A tryptophan on a helix marks one side of the binding site on the chromosome partitioning protein ParB from Machinavirus. Beside it lie hydrophobic strand residues and charged loops, which a nanobody meets mainly through CDR3. All structures and binding outcomes here are computational estimates, and none has been measured.

Target: MGTYREGPESTVTHRSHDYSVDALLDIAERHSLVQIPVSRIEWILNETTLDDERVKNADTDYPIIVLHEGSLYIVLDGAHRLAKAVAEGRDTIAAKILVPANLPKPVR

Starting nanobody: QVQLVESGGRLVQTGGSLRLSCAASGDLSSIAIMGWFRQAPGKEREFVAAIGWRGGRTYYADSVAGRFTISRDNAKNTVALQMNSLKPEDTAIYYCAAFGFSSSGRFKSYWGQGTQVTVSS

The two are predicted to dock like this:
Amino acid sequence: MGTYREGPESTVTHRSHDYSVDALLDIAERHSLVQIPVSRIEWILNETTLDDERVKNADTDYPIIVLHEGSLYIVLDGAHRLAKAVAEGRDTIAAKILVPANLPKPVR
Amino acid sequence: QVQLVESGGRLVQTGGSLRLSCAASGDLSSIAIMGWFRQAPGKEREFVAAIGWRGGRTYYADSVAGRFTISRDNAKNTVALQMNSLKPEDTAIYYCAAFGFSSSGRFKSYWGQGTQVTVSS
């Protein structure tokens, strides 16, 4: 029963293009698991309100997907997992780091 | 979807001032933070300033702190960047950007097309 999914198949938006979360996960499987400092990627959460129950129930055993673009580290997938790590006071979180060239074909 | 349109970029002299504006339209419900990035020729795009969409907290890159001021006009859904004491190093294309998450936690980012700022010596 250990299938991980945060919800129905969905998309994220980057630079006004939509990307399938499933496609991002497929690409990320080929990338190394790393531990990234929470401080490098938490910046967006300061201004974000996320569902408390979904944060509480997030499973941080599944790595988040981070895009490294220019000077920014952007959480493409795993906002609730990141928020949980922050709330727990963790210094690092497991992630797969992509660069723009790694992004799949947008679905829109 | 969100559309961002920058305006105000032009040529100014060193020591001068300039005000950039960014108008946001569309479905703004997912936006948490809005701000400015810049890219000079041959360099990576870098953060300049940002403002929290609801709370108004401001953030500045060290290179512009004290010289630039970011603000928002809630009635017009606009964000402005007042740039004072301009230096040739501030020459770049300035991009407006908005970031946030949907109610289900899906990441969103939107960018404008950029406005050129040139600071002559």
């Amino acid at each position: 029963m250990g299938t991980y999914r945060e919800g129905p198949e969905s998309t994220v938006t980057h630079r006004s293009h939509d990307y399938s979360v499933d496609a991002l996960l497929d690409i990320a499987e080929r990338h190394s698991l790393v531990q990234i400092p929470v401080s490098r990627i938490e910046w967006i959460l300061n201004e974000t309100t996320l569902d408390d129950e979904r944060v509480k129930n997030a499973d941080t055993d599944y790595p988040i997907i981070v895009l490294h673009e220019g000077s920014l580290y952007i959480v493409l997938d795993g906002a609730h997992r990141l928020a949980k790590a922050v709330a727990e006071g963790r210094d690092t979180i497991a992630a797969k780091i992509l660069v723009p060239a790694n992004l799949p074909k947008p679905v829109r | 979807q969100v559309q961002l349109v920058e305006s105000g970029g032009r040529l100014v002299q060193t020591g001068g001032s300039l005000r950039l504006s960014c108008a946001a339209s569309g479905d703004l419900s997912s936006i948490a933070i809005m701000g400015w990035f810049r890219q000079a020729p041959g360099k990576e795009r870098e953060f300049v300033a940002a403002i929290g969409w609801r709370g108004g907290r401001t953030y500045y890159a060290d290179s512009v702190a004290g010289r630039f001021t970011i603000s928002r006009d809630n009635a017009k859904n606009t964000v402005a960047l007042q740039m004072n004491s301009l230096k040739p190093e501030d020459t770049a294309i300035y991009y407006c950007a908005a970031f946030g998450f949907s109610s289900s936690g899906r990441f969103k980012s939107y960018w404008g097309q950029g406005t050129q700022v040139t600071v002559s010596s």

Numbering is sequential along each chain, rather than by an antibody scheme. Mutated residues belong to the nanobody, and the partners they contact belong to ParB. Each candidate is built from, and compared with, the working design, the best so far.

## Candidate 1

Leucine goes in place of Tyr59, arginine in place of Gly105 and glycine in place of Phe107. Tyr59 hydrogen-bonds to Glu47, Gly105 grazes Leu50, Ala79 and His80, and Phe107 covers Ile74 and Leu76.

The set is predicted to be very harmful and is dropped. Leu59 reaches Trp43, and Arg105 meets Leu50 and His80. Gly107 makes only backbone bonds, probably leaving hydrophobic surface uncovered.

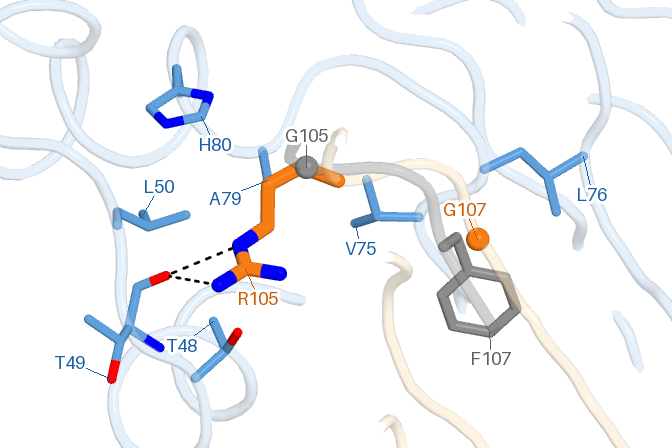
Gly107 and Arg105 near target Leu50, Leu76 and His80, with old side chains gray, new ones orange and target residues blue. The close-ups each come from a single predicted structure, whose polar contacts are dashed; the text follows the consensus of the predictions, so the two can differ.

## Candidate 2

Proline stands in place of Phe99, isoleucine in place of Ser104 and aspartate in place of Tyr110. The originals touch Trp43, Arg54, and Thr13 with Ser16, respectively.

This is predicted to be strongly deleterious and is discarded. No reliable pose emerges, so contacts cannot explain the result.

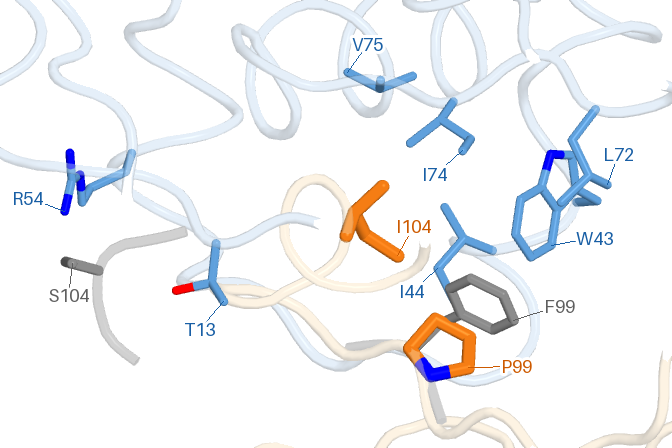
Ile104 and Pro99, overlaid on the earlier pose, with target Trp43 and Arg54.

## Candidate 3

This candidate has glutamate in place of Gly52, which brushes Glu47, and glutamine in place of Ser104, which makes a backbone hydrogen bond with Arg54.

The pair is predicted to be neutral, and the working design stands. Gln104 makes little contact and Glu52 crowds the like-charged Glu47, but new CDR2 backbone bonds to Glu47 may compensate.

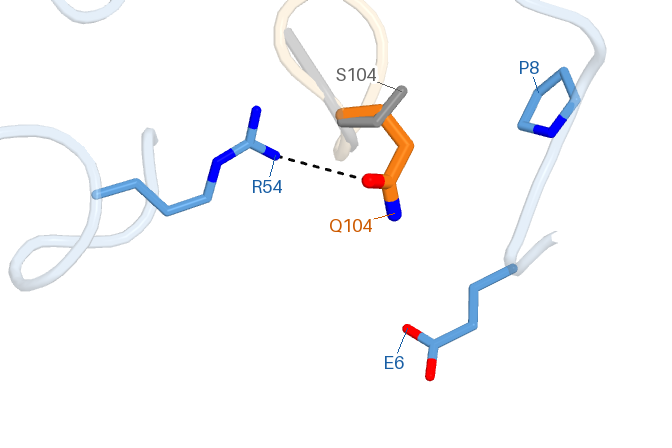
Gln104 with target Glu6, Pro8 and Arg54.

## Candidate 4

Tyrosine appears in place of both Phe101, which rests against Ile44, Thr48 and Ala79, and Ser104, the partner of Arg54.

The change is predicted to be beneficial and is carried forward. Tyr101 keeps those contacts and hydrogen-bonds to the Val75 backbone, while Tyr104 spreads over Pro8, Glu9 and Arg54. Either may help, since tyrosine combines a broad ring with a polar tip.

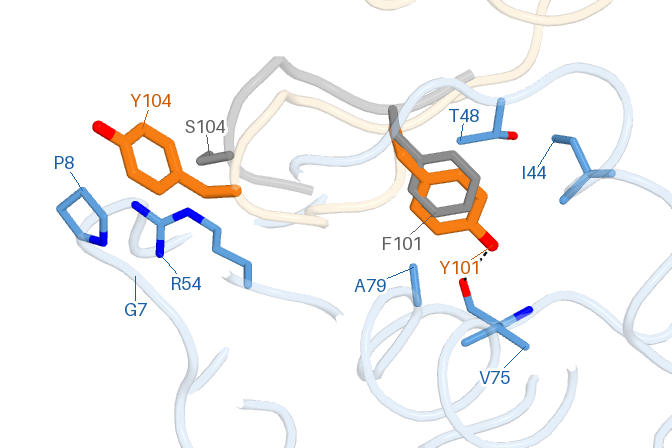
Tyr101 and Tyr104 with target Pro8, Ile44, Arg54 and Val75.

## Candidate 5

Methionine goes in place of Ser102, alanine in place of Gly105 and lysine in place of Arg106. Ser102 hydrogen-bonds to Glu9, and Gly105 skims Ala79 and His80. Arg106 bonds to the Glu6 and Glu9 backbones and forms a salt bridge with Asp77.

Predicted to be harmful, the trio is set aside. Ala105 meets Ala79 and His80, and Lys106 keeps the salt bridge. The hydrogen bonds from both 102 and 106 to Glu9 vanish, a plausible cost.

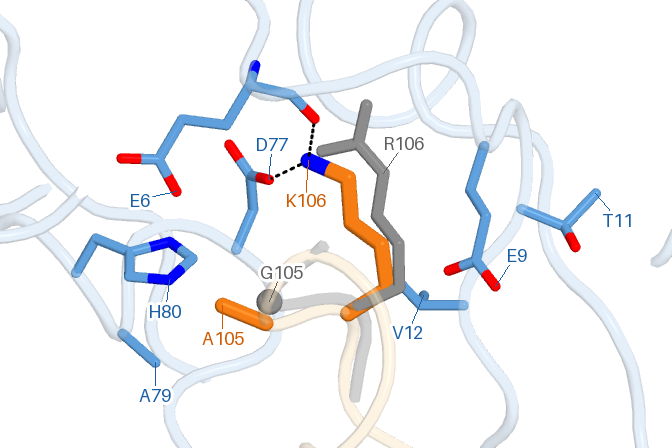
Lys106 and Ala105 with target Glu9, Asp77 and His80.

## Candidate 6

Here proline sits in place of Tyr101, which bonds to Val75, and serine in place of Tyr104, which covers Pro8, Glu9 and Arg54.

The pair is predicted to be very harmful and is not kept. Pro101 still touches Ile44, Thr48 and Ala79 but loses Val75, and Ser104 retains only a backbone bond with Arg54. Losing the rings' broad contact is the likely cause.

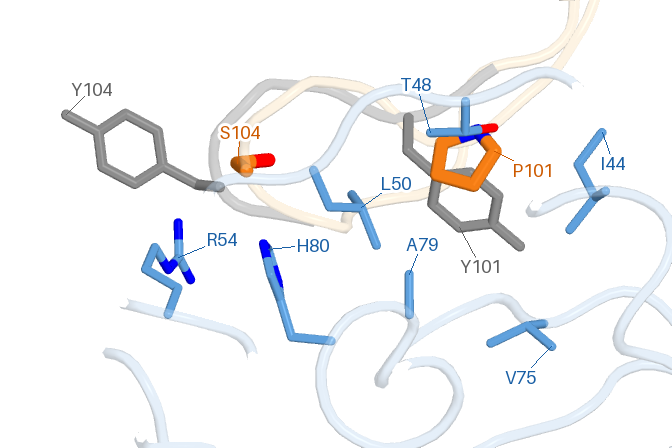
Pro101 and Ser104 with target Ile44, Arg54 and Val75.

## Candidate 7

Glycine is put in place of the nanobody's Arg54, which hydrogen-bonds to Thr49, and tyrosine in place of Phe99, which leans on Trp43.

These mutations are predicted to be harmless but are not adopted. Gly54 has no lasting contact, while Tyr99 keeps Trp43 and adds Ile74. Either both matter little or their effects cancel.

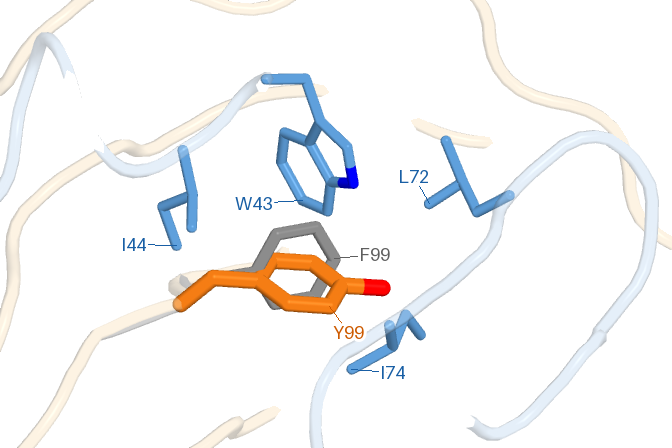
Tyr99 with target Trp43 and Ile74.

## Candidate 8

Histidine goes in place of Tyr104, threonine in place of Phe107 and tryptophan in place of Ser109. Tyr104 covers Pro8, Phe107 covers Ile74 and Leu76, and Ser109 pairs backbone to backbone with Thr13, Arg15 and Ser16.

The result is predicted to be strongly deleterious and is rejected. His104 bonds to Arg54, Thr107 leaves the hydrophobic patch, and the pose shifts. Bulky Trp109 lies along Thr13 to Arg15, apparently disrupting the backbone pairing.

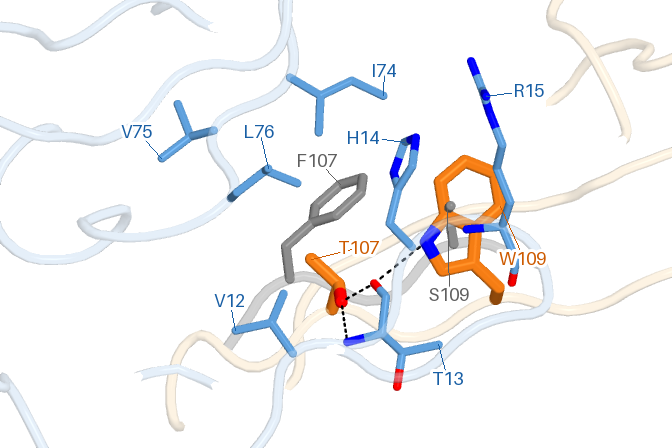
Trp109 and Thr107 with target Thr13, His14, Arg15 and Ile74.

## Candidate 9

Leucine stands in place of Phe107, over Ile74 and Leu76, and arginine in place of Lys108, which touches Thr13.

This pair is predicted to be helpful and joins the working design. Leu107 keeps the hydrophobic contacts, adding His14 and a backbone bond with Leu76. Arg108 forms a salt bridge with Glu9 and bonds to the Thr11 backbone. Closer fit, charge pairing or both may be responsible.

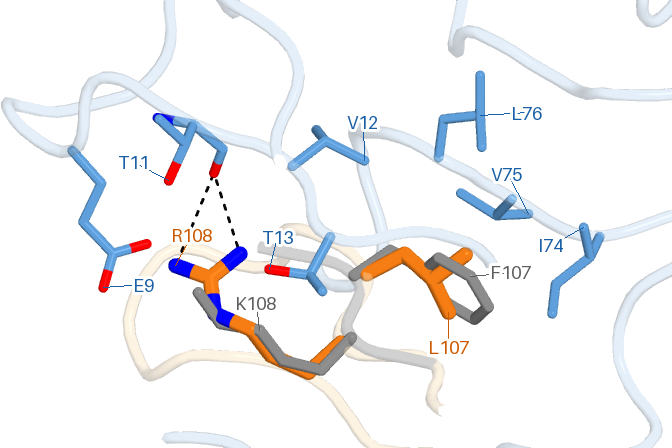
Leu107 and Arg108 with target Glu9, Thr11, Ile74 and Leu76.

## Candidate 10

Histidine appears in place of Tyr104, which now spans Gly7 to Glu9 and Arg54, and serine in place of Gly105, now backbone-bonded to Gly78 and Ala79.

The mutations are predicted to be deleterious and are dropped. His104 misses Gly7, and Ser105 trades the Ala79 bond for bonds to His80. A smaller ring or a crowded loop could be the cost.

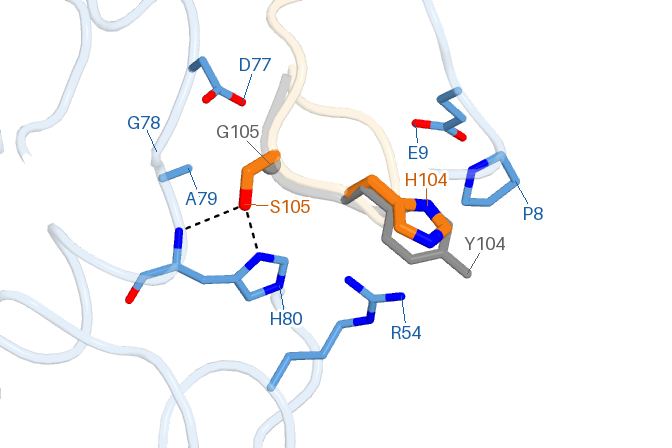
His104 and Ser105 with target Pro8, Arg54, Ala79 and His80.

## Candidate 11

Serine goes in place of Ala32, valine in place of Ile33 and asparagine in place of Gly100. Ala32 touches Glu47 and Thr48, Ile33 touches Ile44 and Glu47, and Gly100 grazes Ile44.

Predicted to be beneficial, all three are retained. Ser32 adds a hydrogen bond to Thr48, Val33 exchanges Ile44 for Trp43, and Asn100 makes little contact. A better fit against this helix may contribute, as may a new salt bridge from the nanobody's Arg106 to Glu9.

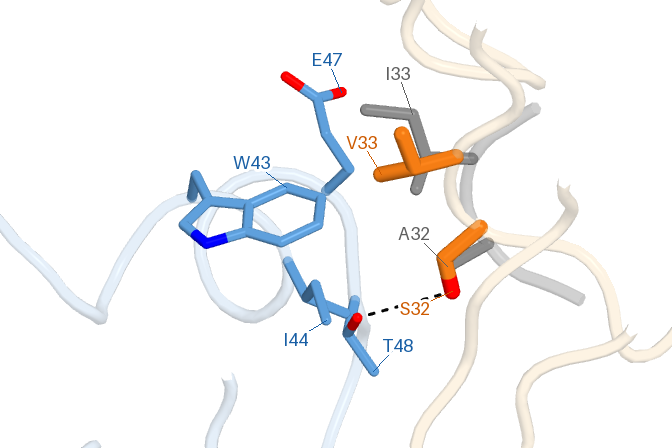
Val33 and Ser32 with target Trp43, Glu47 and Thr48.

## Candidate 12

Glutamate sits in place of Tyr104, which covers Gly7 to Glu9 and Arg54, and aspartate in place of Gly105, the partner of Gly78 and Ala79.

The pair is predicted to be very harmful and is discarded. Glu104 only brushes Arg54, while Asp105 gains a salt bridge with Arg81 but approaches Asp77. Lost ring contact and repulsion probably outweigh the gain.

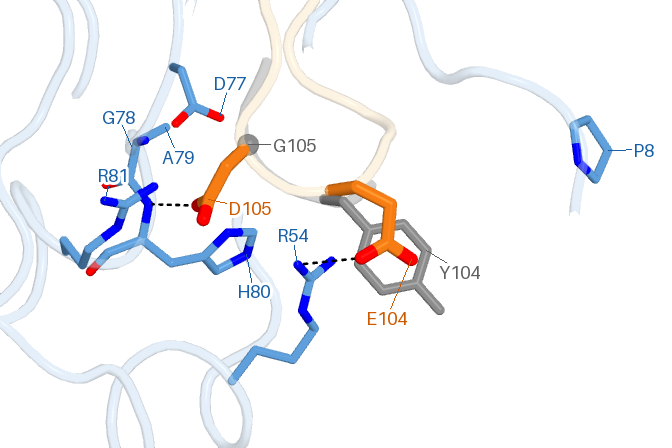
Asp105 and Glu104 with target Arg54, Asp77 and Arg81.

## Candidate 13

Asparagine goes in place of Ser103, lysine in place of Gly105 and leucine in place of Arg106. Ser103 bonds to Glu9 and Arg54, Gly105 to Gly78 and Ala79, and Arg106 bridges Glu9 and Asp77.

This is predicted to be strongly deleterious and is not kept. The pose is too uncertain to interpret, although leucine cannot supply arginine's salt bridges.

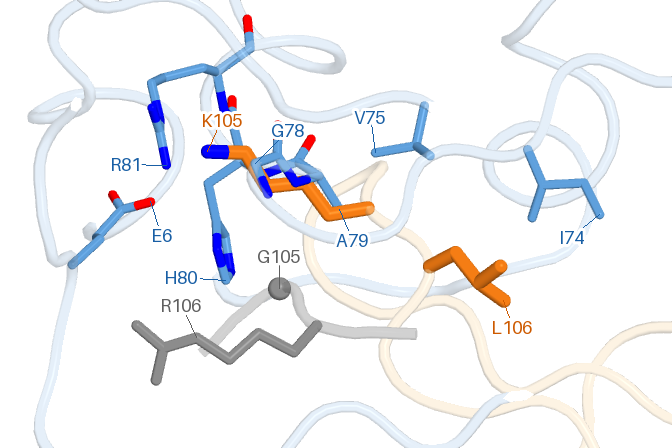
Leu106 and Lys105, overlaid on the earlier pose, with target Glu6, Gly78 and Ala79.

## Candidate 14

This candidate has aspartate in place of Ser102, which bonds to Glu9, and glutamine in place of Leu107, which touches His14, Ile74 and Leu76.

The combination is predicted to be harmful and is set aside. Asp102 loses Glu9, perhaps through repulsion. Gln107 hydrogen-bonds to His14 but leaves Ile74, suggesting a poor match for the hydrophobic patch.

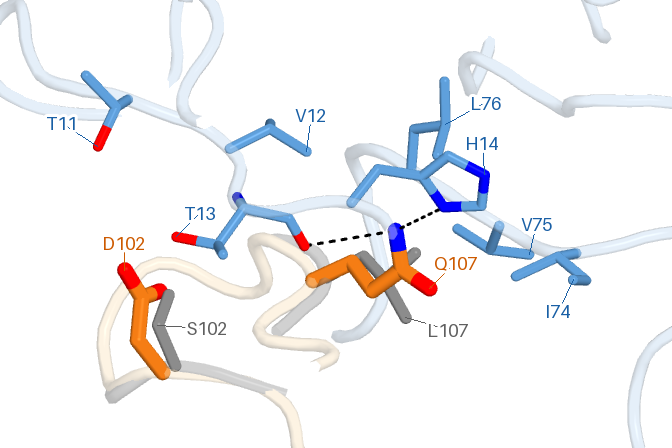
Gln107 and Asp102 with target His14, Ile74 and Leu76.

## Candidate 15

Isoleucine stands in place of Phe99, glycine in place of Tyr104 and glutamate in place of Leu107. The originals cover Trp43 and Ile44, the Pro8 loop, and Ile74 and Leu76, respectively.

Predicted to be very harmful, the set is rejected. No dependable pose is found, so the cause stays open.

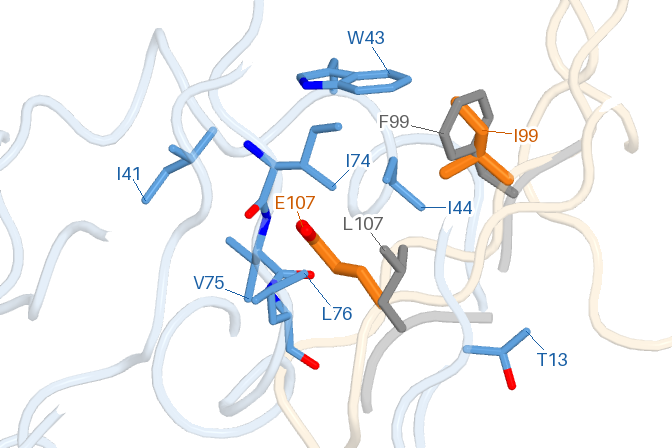
Glu107 and Ile99, overlaid on the earlier pose, with target Trp43, Ile74 and Leu76.

## Candidate 16

Phenylalanine goes in place of Gly105, bonded to Gly78 and Ala79, and tyrosine in place of Arg106, paired with Glu9 and Asp77.

The change is predicted to be deleterious and is dropped. Both rings contact the loop around Gly7, but this seems not to repay the lost salt bridges and backbone bonds.

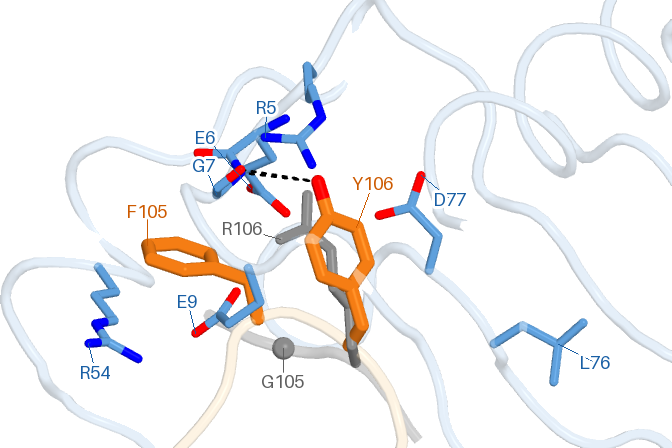
Tyr106 and Phe105 with target Gly7, Glu9 and Asp77.

## Candidate 17

Tyrosine appears in place of Ser102, proline in place of Tyr104 and serine in place of Arg106. All three originals contact Glu9, with Tyr104 also reaching Arg54 and Arg106 reaching Asp77.

The trio is predicted to be strongly deleterious and is discarded. Tyr102 finds no stable partner, Pro104 touches only Glu9, and Ser106 only bonds to Asp77. Dismantling the network around Glu9 probably explains the loss.

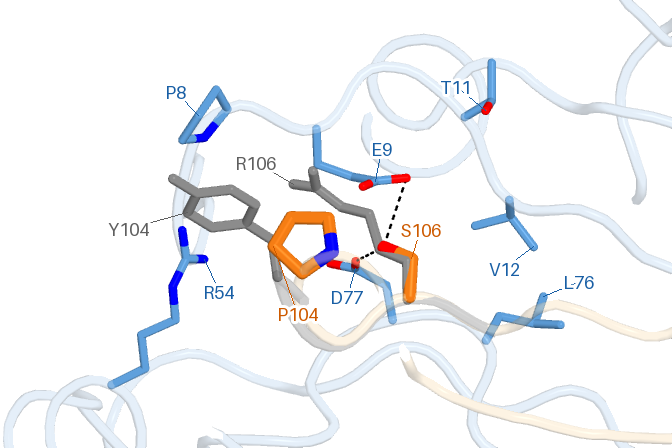
Ser106 and Pro104 with target Glu9, Arg54 and Asp77.

## Candidate 18

Aspartate sits in place of Asn100, which skims Ile44 and Thr48, and phenylalanine in place of Tyr101, nestled among Ile44, Leu45, Thr48, Val75 and Ala79.

These mutations are predicted to be harmful and are not adopted. Asp100 makes no lasting contact, Phe101 gains Ile74 but loses Leu45 and Ala79, and the nanobody's Phe99 leaves Trp43 and Ile44. Either mutation could be loosening the fit.

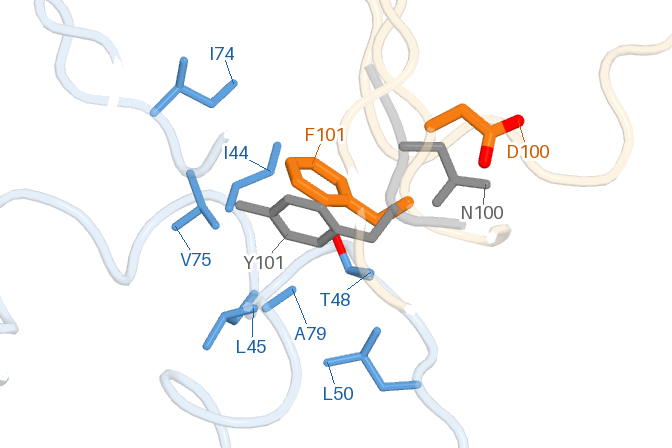
Phe101 and Asp100 with target Ile44, Leu45, Ile74 and Ala79.

## Candidate 19

Threonine goes in place of Ser32, which touches Glu47 and bonds to Thr48, and serine in place of Arg106, which bridges Glu9 and Asp77.

The pair is predicted to be deleterious, and the working design stands. Thr32 keeps the Thr48 bond but loses Glu47. Ser106 touches Val12 and bonds to Asp77, yet lacks the salt bridges, probably the larger loss.

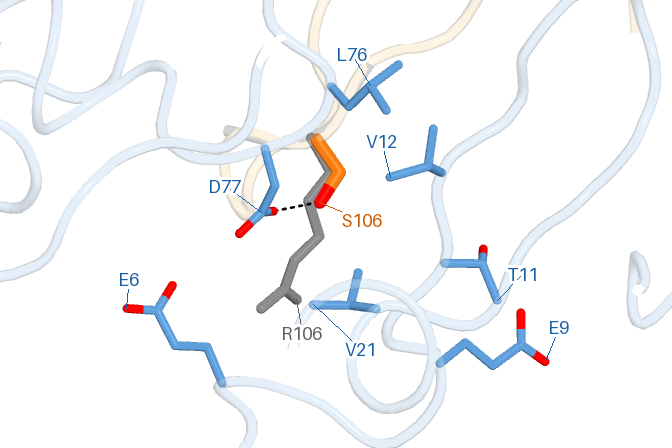
Ser106 with target Glu9, Val12 and Asp77.

## What ParB wants from a binder

The best design is candidate 11, which also carries the mutations of candidates 4 and 9. It has a confident modelled interface and is predicted to bind far better than the start.

Final nanobody: QVQLVESGGRLVQTGGSLRLSCAASGDLSSISVMGWFRQAPGKEREFVAAIGWRGGRTYYADSVAGRFTISRDNAKNTVALQMNSLKPEDTAIYYCAAFNYSSYGRLRSYWGQGTQVTVSS

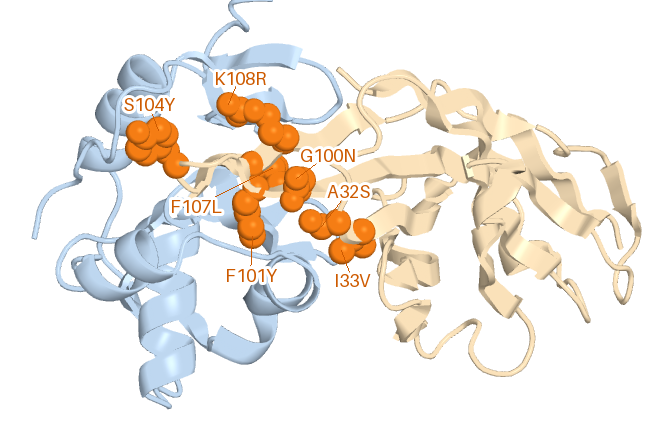
The final complex, with the target pale blue, the nanobody pale orange and side chains that differ from the start as orange spheres.

Because no mutation is tested alone, each preference is an inference. The predictions favor an aromatic ring at nanobody position 99 against Trp43, tyrosine at 101 between Ile44 and Val75, and tyrosine at 104 across Pro8 and the target's Arg54. They favor leucine at 107 over Ile74 and Leu76, and compact residues at 32 and 33 beside the helix.

Around the target's Glu9 and Asp77, they favor arginines at 106 and 108, supported by serine at 102. Glycine at 105 and serine at 109 appear to let the backbone pair closely with ParB. The predictions disfavor side chains at 105, bulk at 109, polar residues at 107, proline in CDR3 and added negative charge near the acidic patch.